# Minibinder substitutions against Gll0842

The target was the Gll0842 protein from Cyanobacteriota.

Target sequence: MIERTVEVDVAAPVAQVYAIWADMENLPRWMRFVQEVKILPGAGDLSRWKFGPAAPLLVEWTSRITRRIPLRLIGWESVSGLSNRGSAEFFPTERGCRLRLTLSFDTPGGMVGAFLDRVGVQRWVDENLLDDLKRFQTMVEAETPSQSVV

Starting binder sequence: MEELRKEIKKALEVLAKGKDKDRIRGFLEFMAFIASNLMSSEERKEFREESKEAIEEVGKESGQEEMFEKLKKVIDIYFKFLIPYFEKLDKAAN

A model of the two together, with the target as the first chain:
Amino acid sequence: MIERTVEVDVAAPVAQVYAIWADMENLPRWMRFVQEVKILPGAGDLSRWKFGPAAPLLVEWTSRITRRIPLRLIGWESVSGLSNRGSAEFFPTERGCRLRLTLSFDTPGGMVGAFLDRVGVQRWVDENLLDDLKRFQTMVEAETPSQSVV
Amino acid sequence: MEELRKEIKKALEVLAKGKDKDRIRGFLEFMAFIASNLMSSEERKEFREESKEAIEEVGKESGQEEMFEKLKKVIDIYFKFLIPYFEKLDKAAN
Repeated sequence: MIERTVEVDVAAPVAQVYAIWADMENLPRWMRFVQEVKILPGAGDLSRWKFGPAAPLLVEWTSRITRRIPLRLIGWESVSGLSNRGSAEFFPTERGCRLRLTLSFDTPGGMVGAFLDRVGVQRWVDENLLDDLKRFQTMVEAETPSQSVV
Repeated sequence: MEELRKEIKKALEVLAKGKDKDRIRGFLEFMAFIASNLMSSEERKEFREESKEAIEEVGKESGQEEMFEKLKKVIDIYFKFLIPYFEKLDKAAN
């Protein structure tokens, strides 16, 4: 299993940050390689994800929201396709919100882990996930009126 | 290189016995995406097309031996495109 956790501090209220993440169809706005998240008909807890640079090679899976704690936590896991899971946690801070994103996926029995190490999966995830959260921070802060006193 | 090929062959033997083809296909797609980051844009396009075709065959019904051959074909495509980069990494690690 590969698991990575990254954090960013966002100068915006927790409610605003949570609301954006709670609508998972928003993810492509800042997640460079999340091409689409489509909420499926029904209770709204299932979504289809398309991940990767572009056709013809996209990684697709169906995901379910497993936990939803307003203003605190969104958790999800795949129910088909690539075995993966994630959570977004939201902590109030003096300047706004700390967003903690944890993503993990299973390597089938660790059987090709050496290949993943050779191609640098963990480094790629760390670098790209931090870049994505920085884009999120910039996007939200540019849209949020500041009333901070210097 | 030979040690990595040996490890992968053992893993493919285990995967070929598994019943969760959808999970295996998704994992192979993810590996292909990450591996493509080591390639030039021209190589990446060809690699994505070849690997996509081979990975789709993994999702089709097959017996265990046929499944092993399908998995092996996907890995052979990965190595076809990655050998120069793995060789550079081995030299840098020396």

All structures and effects on binding below were computed, and none was measured.

## 1. Asp22Ala and Ile34Leu

With Asp22Ala and Ile34Leu, predicted affinity was far lower than for the starting design, which remained the incumbent. On binder helix 2, Asp22 had hydrogen-bonded to the backbone of target Gly81, and Ile34 had rested against target Val119, Val121 and Trp124. The candidate could not be placed reliably; the missing carboxylate or leucine's different branching may have been responsible.

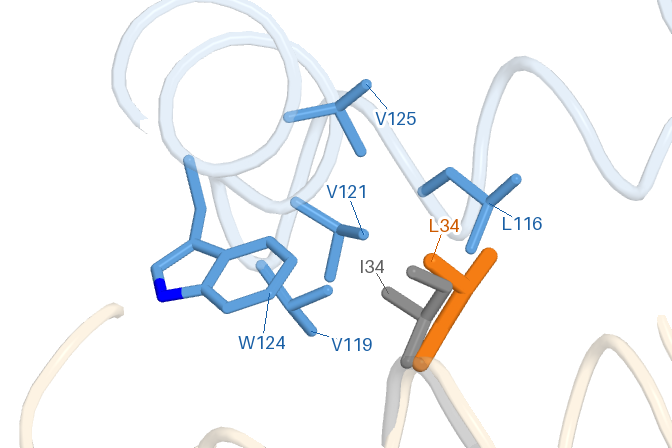
Ile34Leu beside target Val119, Val121 and Trp124, with the old side chain gray, the new one orange and target residues blue. Throughout, dashed lines are the polar contacts of just the one model drawn; the text goes by what most predictions agree on, which may be fewer bonds.

## 2. Ala11Leu and Phe30Tyr

The Ala11Leu and Phe30Tyr candidate underperformed in silico. Ala11, on helix 1, had touched target Met111, while Phe30, on helix 2, had sat among target Phe51, Leu82, Phe105 and Val121. No dependable pose emerged, but a hydroxyl plausibly suited that oily patch poorly, and leucine may have crowded the methionine.

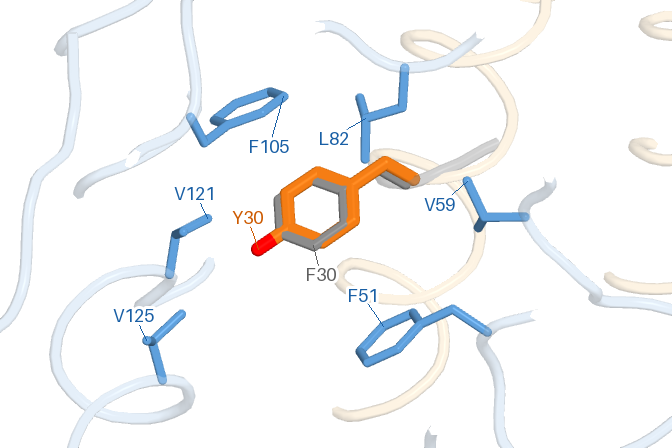
Phe30Tyr among target Phe51, Leu82, Phe105 and Val121.

## 3. Arg23Ser and Asp90Glu

Together, Arg23Ser and Asp90Glu were expected to reduce affinity. Arg23, on helix 2, had lain against target Ser83, and Asp90, on helix 4, had formed a salt bridge with target Arg118. The new geometry was uncertain. Serine may have lacked the reach, while glutamate kept the charge but could have misplaced it.

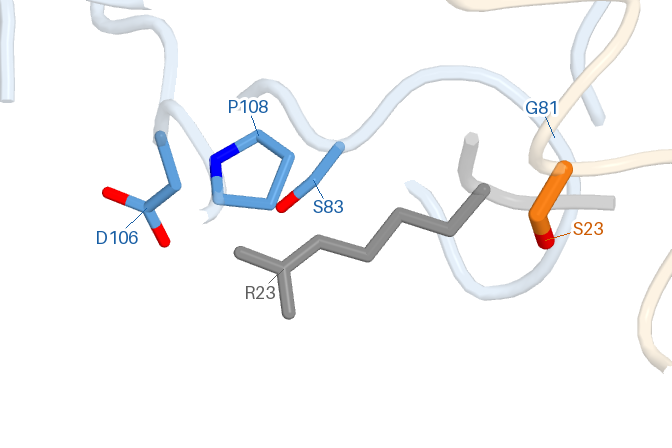
Arg23Ser near target Gly81 and Ser83.

## 4. Arg23Val and Phe30Tyr

Pairing Arg23Val with Phe30Tyr gave much lower predicted affinity. The pose was unresolved, but short, nonpolar valine probably could not replace arginine beside target Ser83, and tyrosine again brought a hydroxyl to a hydrophobic site. Their individual costs could not be separated.

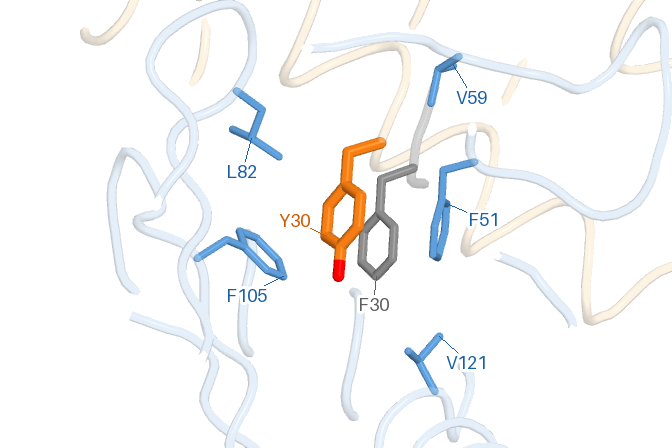
Phe30Tyr with target Phe51, Val59, Leu82, Phe105 and Val121.

## 5. Asp22Phe and Ala32Ile

A candidate carrying Asp22Phe and Ala32Ile was predicted to bind far worse. Phenylalanine could not supply aspartate's hydrogen bond to target Gly81, and isoleucine added bulk where Ala32, on helix 2, had met target Leu57. Without a trustworthy pose, either remained a possible cause.

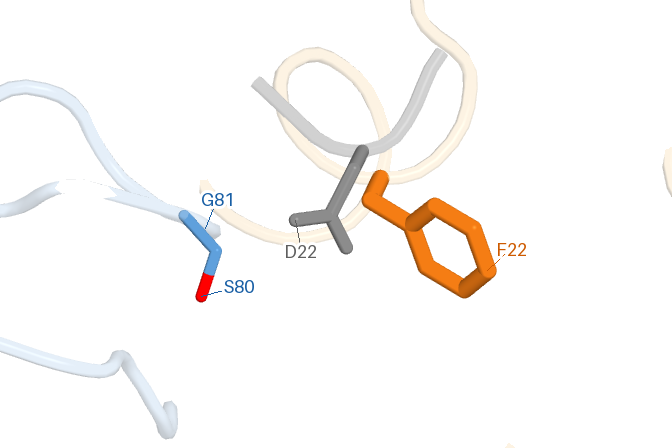
Asp22Phe next to target Ser80 and Gly81.

## 6. Met31His and Asp90Glu

Met31His with Asp90Glu underperformed heavily in silico. Met31, on helix 2, had nestled against Val112 and Phe115 on a target helix. No reliable complex was obtained, but a rigid, polar ring seemed a poor substitute for flexible methionine there. The salt bridge to target Arg118 may also have suffered.

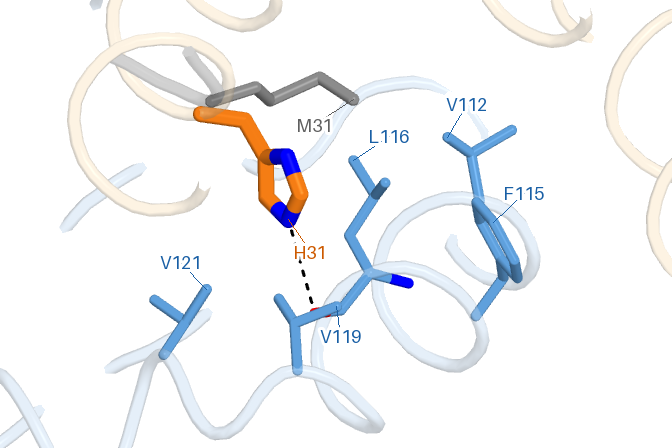
Met31His facing target Val112, Phe115 and Leu116.

## 7. Phe27Tyr and Phe81His

Phe27Tyr and Phe81His were expected to enhance affinity, and both entered the new incumbent. On helix 2, Phe27 had contacted target Leu82, Thr107, Pro108, Val112 and Leu116. Tyrosine kept target Leu82 and Pro108, reached Ser83 and hydrogen-bonded to the backbone of Asp106. Binder Phe30, Met31 and Ile34 picked up target Leu116, although Arg23 lost target Ser83 and Phe86 lost target Phe115.

The hydrogen bond and repacking may have helped. Position 81, on helix 4, had no persistent target contact with either residue, but an indirect contribution could not be excluded.

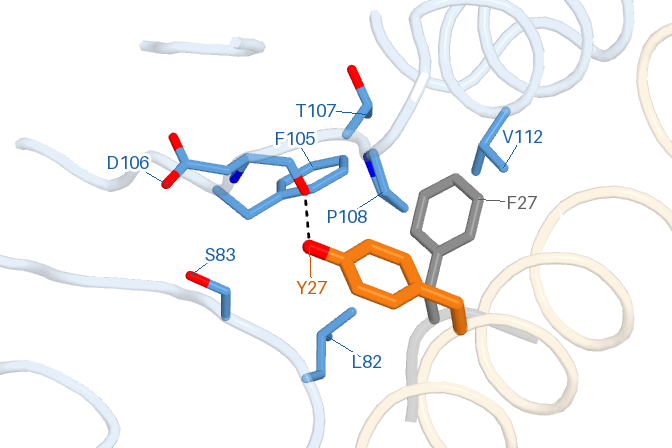
Phe27Tyr beside target Leu82, Ser83, Asp106 and Pro108.

## 8. Phe30Ile and Pro84Glu

Predicted affinity was far lower after Phe30Ile and Pro84Glu. The incumbent's Phe30 had spanned target Phe51, Val59, Leu82, Phe105, Leu116 and Val121, a space that isoleucine probably underfilled, though the candidate's placement was uncertain. Pro84, on helix 4, had made no lasting target contact.

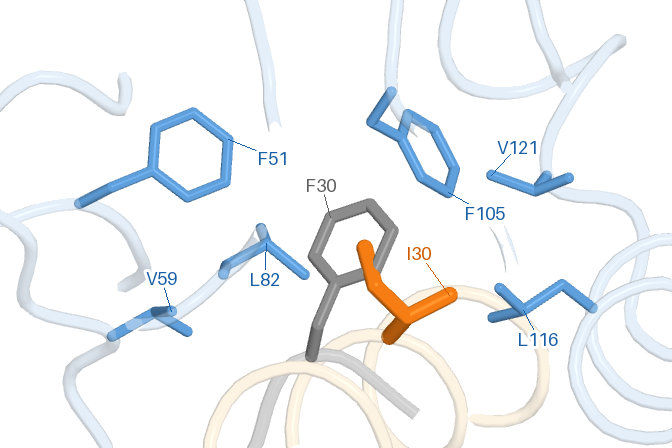
Phe30Ile, with the variant overlaid on the earlier design's pose, among target Phe51, Leu82, Phe105 and Leu116.

## 9. Glu7Tyr and Tyr78Ile

With Glu7Tyr and Tyr78Ile, the design was predicted to bind much worse. Glu7, on helix 1, had touched target Met111; tyrosine retained that and added target Ala114 and a hydrogen bond to the Gly109 backbone. Position 78, on helix 4, met target Phe115 before and after. Elsewhere, binder Tyr27, Glu29 and Met31 lost packing against target Asp106, Leu57 and Leu116, respectively. Those losses may have outweighed the gains, but did not clearly explain so large a drop.

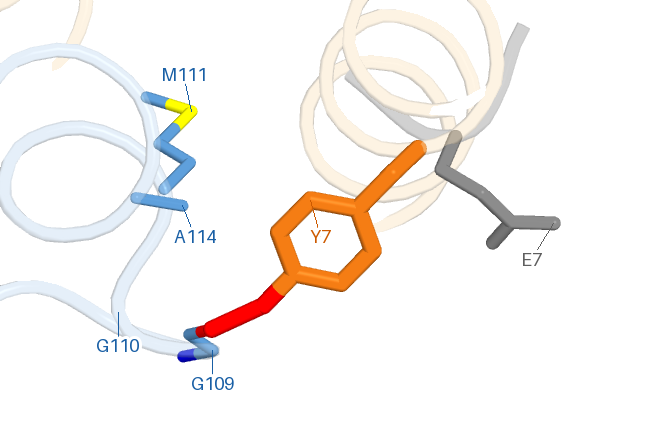
Glu7Tyr near target Gly109, Met111 and Ala114.

## 10. Glu29Arg and Ala35Phe

The helix 2 substitutions Glu29Arg and Ala35Phe were expected to reduce affinity sharply. Glu29 had lain along target Leu57 and Val59, and Ala35 against target Phe115 and Val119. No convincing pose was found. The charge reversal may have been unfavorable, or the ring too large for alanine's space.

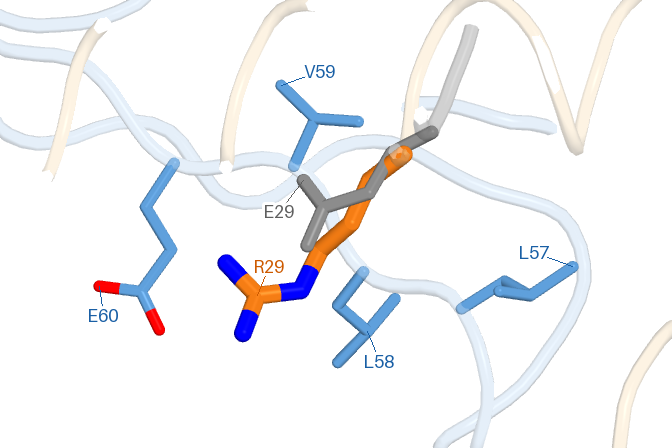
Glu29Arg alongside target Leu57, Leu58, Val59 and Glu60.

## 11. Tyr27Leu and Lys88Glu

The candidate with Tyr27Leu and Lys88Glu outperformed the incumbent in silico and replaced it. Leucine gave up the hydrogen bond to target Asp106 and settled against target Pro108 and Val112, suggesting that nonpolar packing sufficed here. Binder Leu12 gained target Val112, while Arg23 gained target Val79 and a hydrogen bond to Ser78. Binder Glu29, Phe30 and Ala35 lost target Leu57, Phe51 and Phe115, respectively.

Position 88, on helix 4, held no steady contact before or after, but its charge reversal might have contributed indirectly.

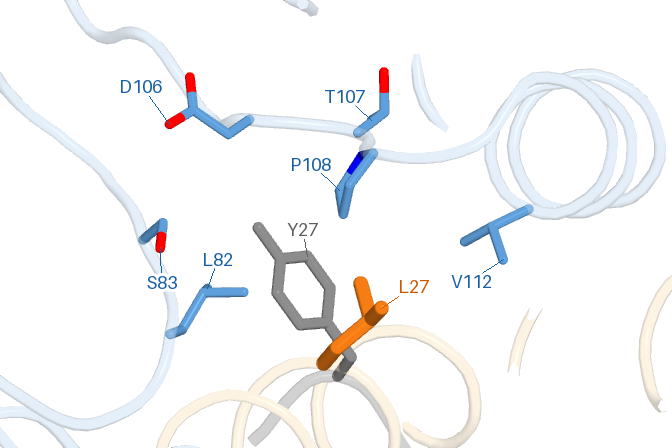
Tyr27Leu near target Asp106, Pro108 and Val112.

## 12. Asp22Ala and Met31His

Combining Asp22Ala with Met31His left predicted affinity far lower. The binder shifted, and Ala22 lacked the hydrogen bond to target Gly81. Whereas Met31 had engaged target Val112, Phe115 and Leu116, histidine only grazed target Pro53. Binder Leu12 and Arg23 lost their recent gains, although Phe30 regained target Phe51. One or both replaced residues probably helped hold helix 2 in position.

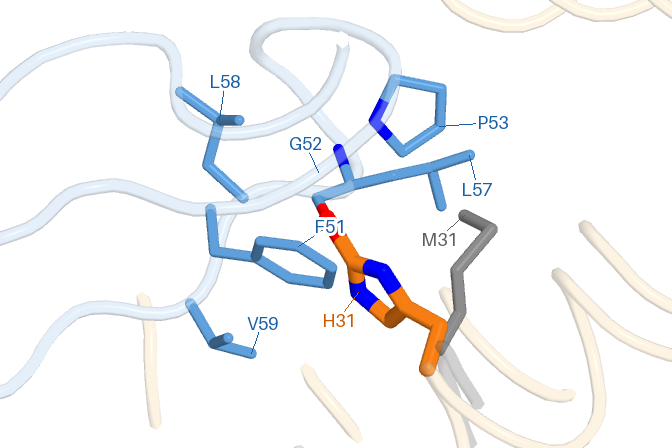
Met31His, with the old binder superimposed on the new pose, near target Phe51, Pro53 and Leu57.

## 13. Met31His and Asn37His

Met31His plus Asn37His was predicted to bind far worse. Asn37, on helix 2, had only brushed target Trp124, so losing methionine's hydrophobic packing seemed the likelier cause, though there was no reliable structure to confirm it.

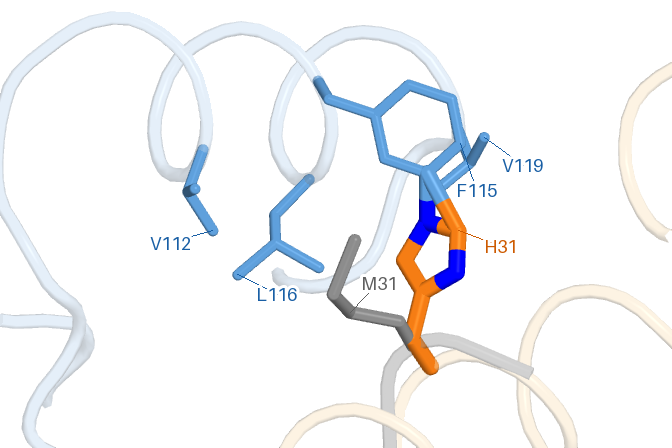
Met31His beside target Val112, Phe115, Leu116 and Val119.

## 14. Leu27Tyr and Met31His

In silico, Leu27Tyr with Met31His underperformed by a wide margin. Both original side chains had touched target Val112, and their replacements could not be located with confidence. Tyrosine had served in an earlier incumbent, whereas histidine accompanied a large drop with every partner, which pointed toward position 31 without isolating it.

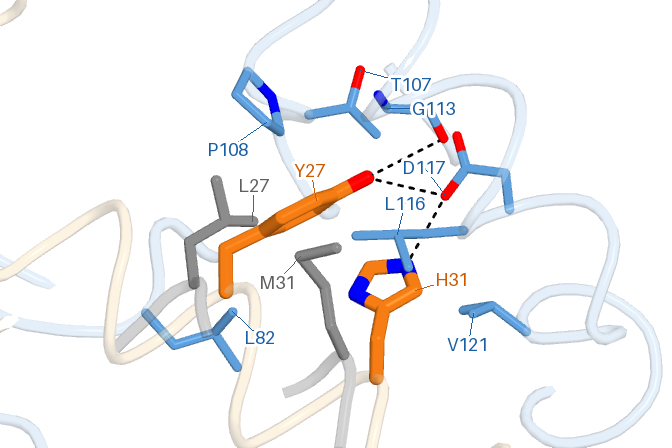
Leu27Tyr and Met31His with target Leu82, Pro108 and Leu116.

## 15. Ile8Val and Ile34His

Ile8Val and Ile34His were expected to reduce affinity greatly. Ile8, on helix 1, had bridged target Met111 and Phe115, and Ile34 had covered target Val119, Val121 and Trp124. The resulting pose was doubtful. Valine may have left a gap, and histidine was probably too polar for those neighbors.

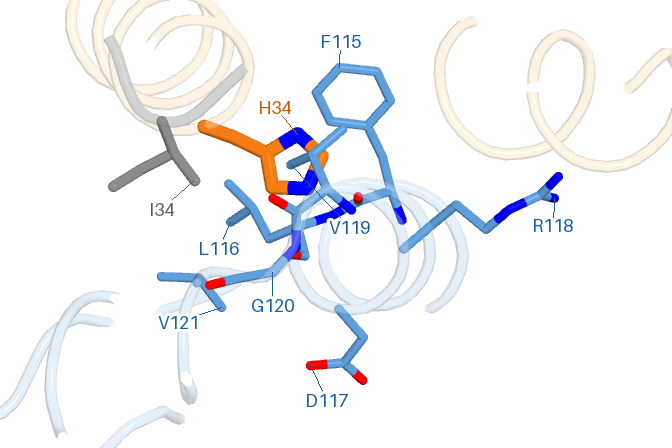
Ile34His, with the variant overlaid on the earlier design's pose, near target Val119 and Val121.

## 16. Glu29Thr and Lys52Leu

For Glu29Thr with Lys52Leu, predicted affinity was much lower. Threonine kept target Val59 and added Leu57, but lacked glutamate's hydrogen bond to the target Glu60 backbone. On helix 3, leucine kept lysine's contact with target Pro56 and also reached Leu57. Binder Ala35 regained target Phe115, yet Leu12, Leu15 and Asp22 lost target Val112, Pro108 and Gly81, respectively. The added packing apparently did not offset the missing hydrogen bonds and helix 1 contacts.

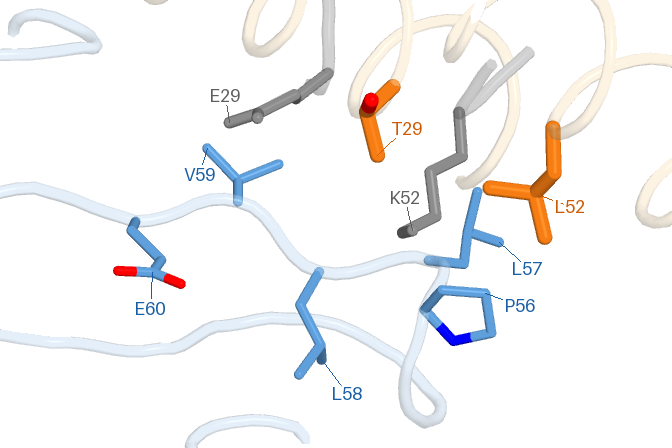
Glu29Thr and Lys52Leu along target Pro56, Leu57, Val59 and Glu60.

## Final design

Candidate 11 was the best overall, with far higher predicted affinity than the start and a confidently modelled interface. Its net substitutions were Phe27Leu, Phe81His and Lys88Glu.

Final binder sequence: MEELRKEIKKALEVLAKGKDKDRIRGLLEFMAFIASNLMSSEERKEFREESKEAIEEVGKESGQEEMFEKLKKVIDIYFKHLIPYFEELDKAAN

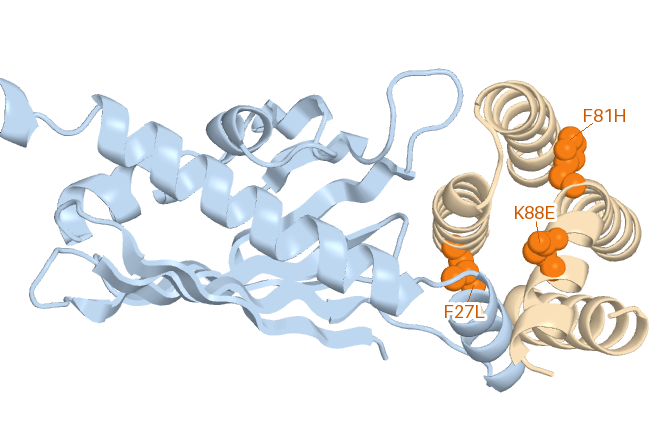
The final complex, with the target pale blue, the binder pale orange and side chains that differ from the start as orange spheres.

## What the target wanted from a binder

The predictions favored a hydrophobic face on binder helix 2: Leu27 against target Pro108 and Val112, aromatic Phe30 against Leu82 and Phe105, flexible Met31 against Val112, Phe115 and Leu116, and branched Ile34 against Val119, Val121 and Trp124. Binder Phe33, never varied, extended that face to target Phe51, and binder Ile8 covered target Met111 and Phe115.

Around this core, they favored polar side chains: binder Asp22, Arg23 and Glu29 for hydrogen bonds to target Gly81, Ser78 and Glu60, respectively, and binder Asp90 for the salt bridge to target Arg118.

Judging from paired substitutions only, the predictions argued against polar groups at binder positions 30, 31 and 34, a smaller residue at 30, extra bulk at alanines 11, 32 and 35, and removing the hydrogen-bonding side chains at the rim.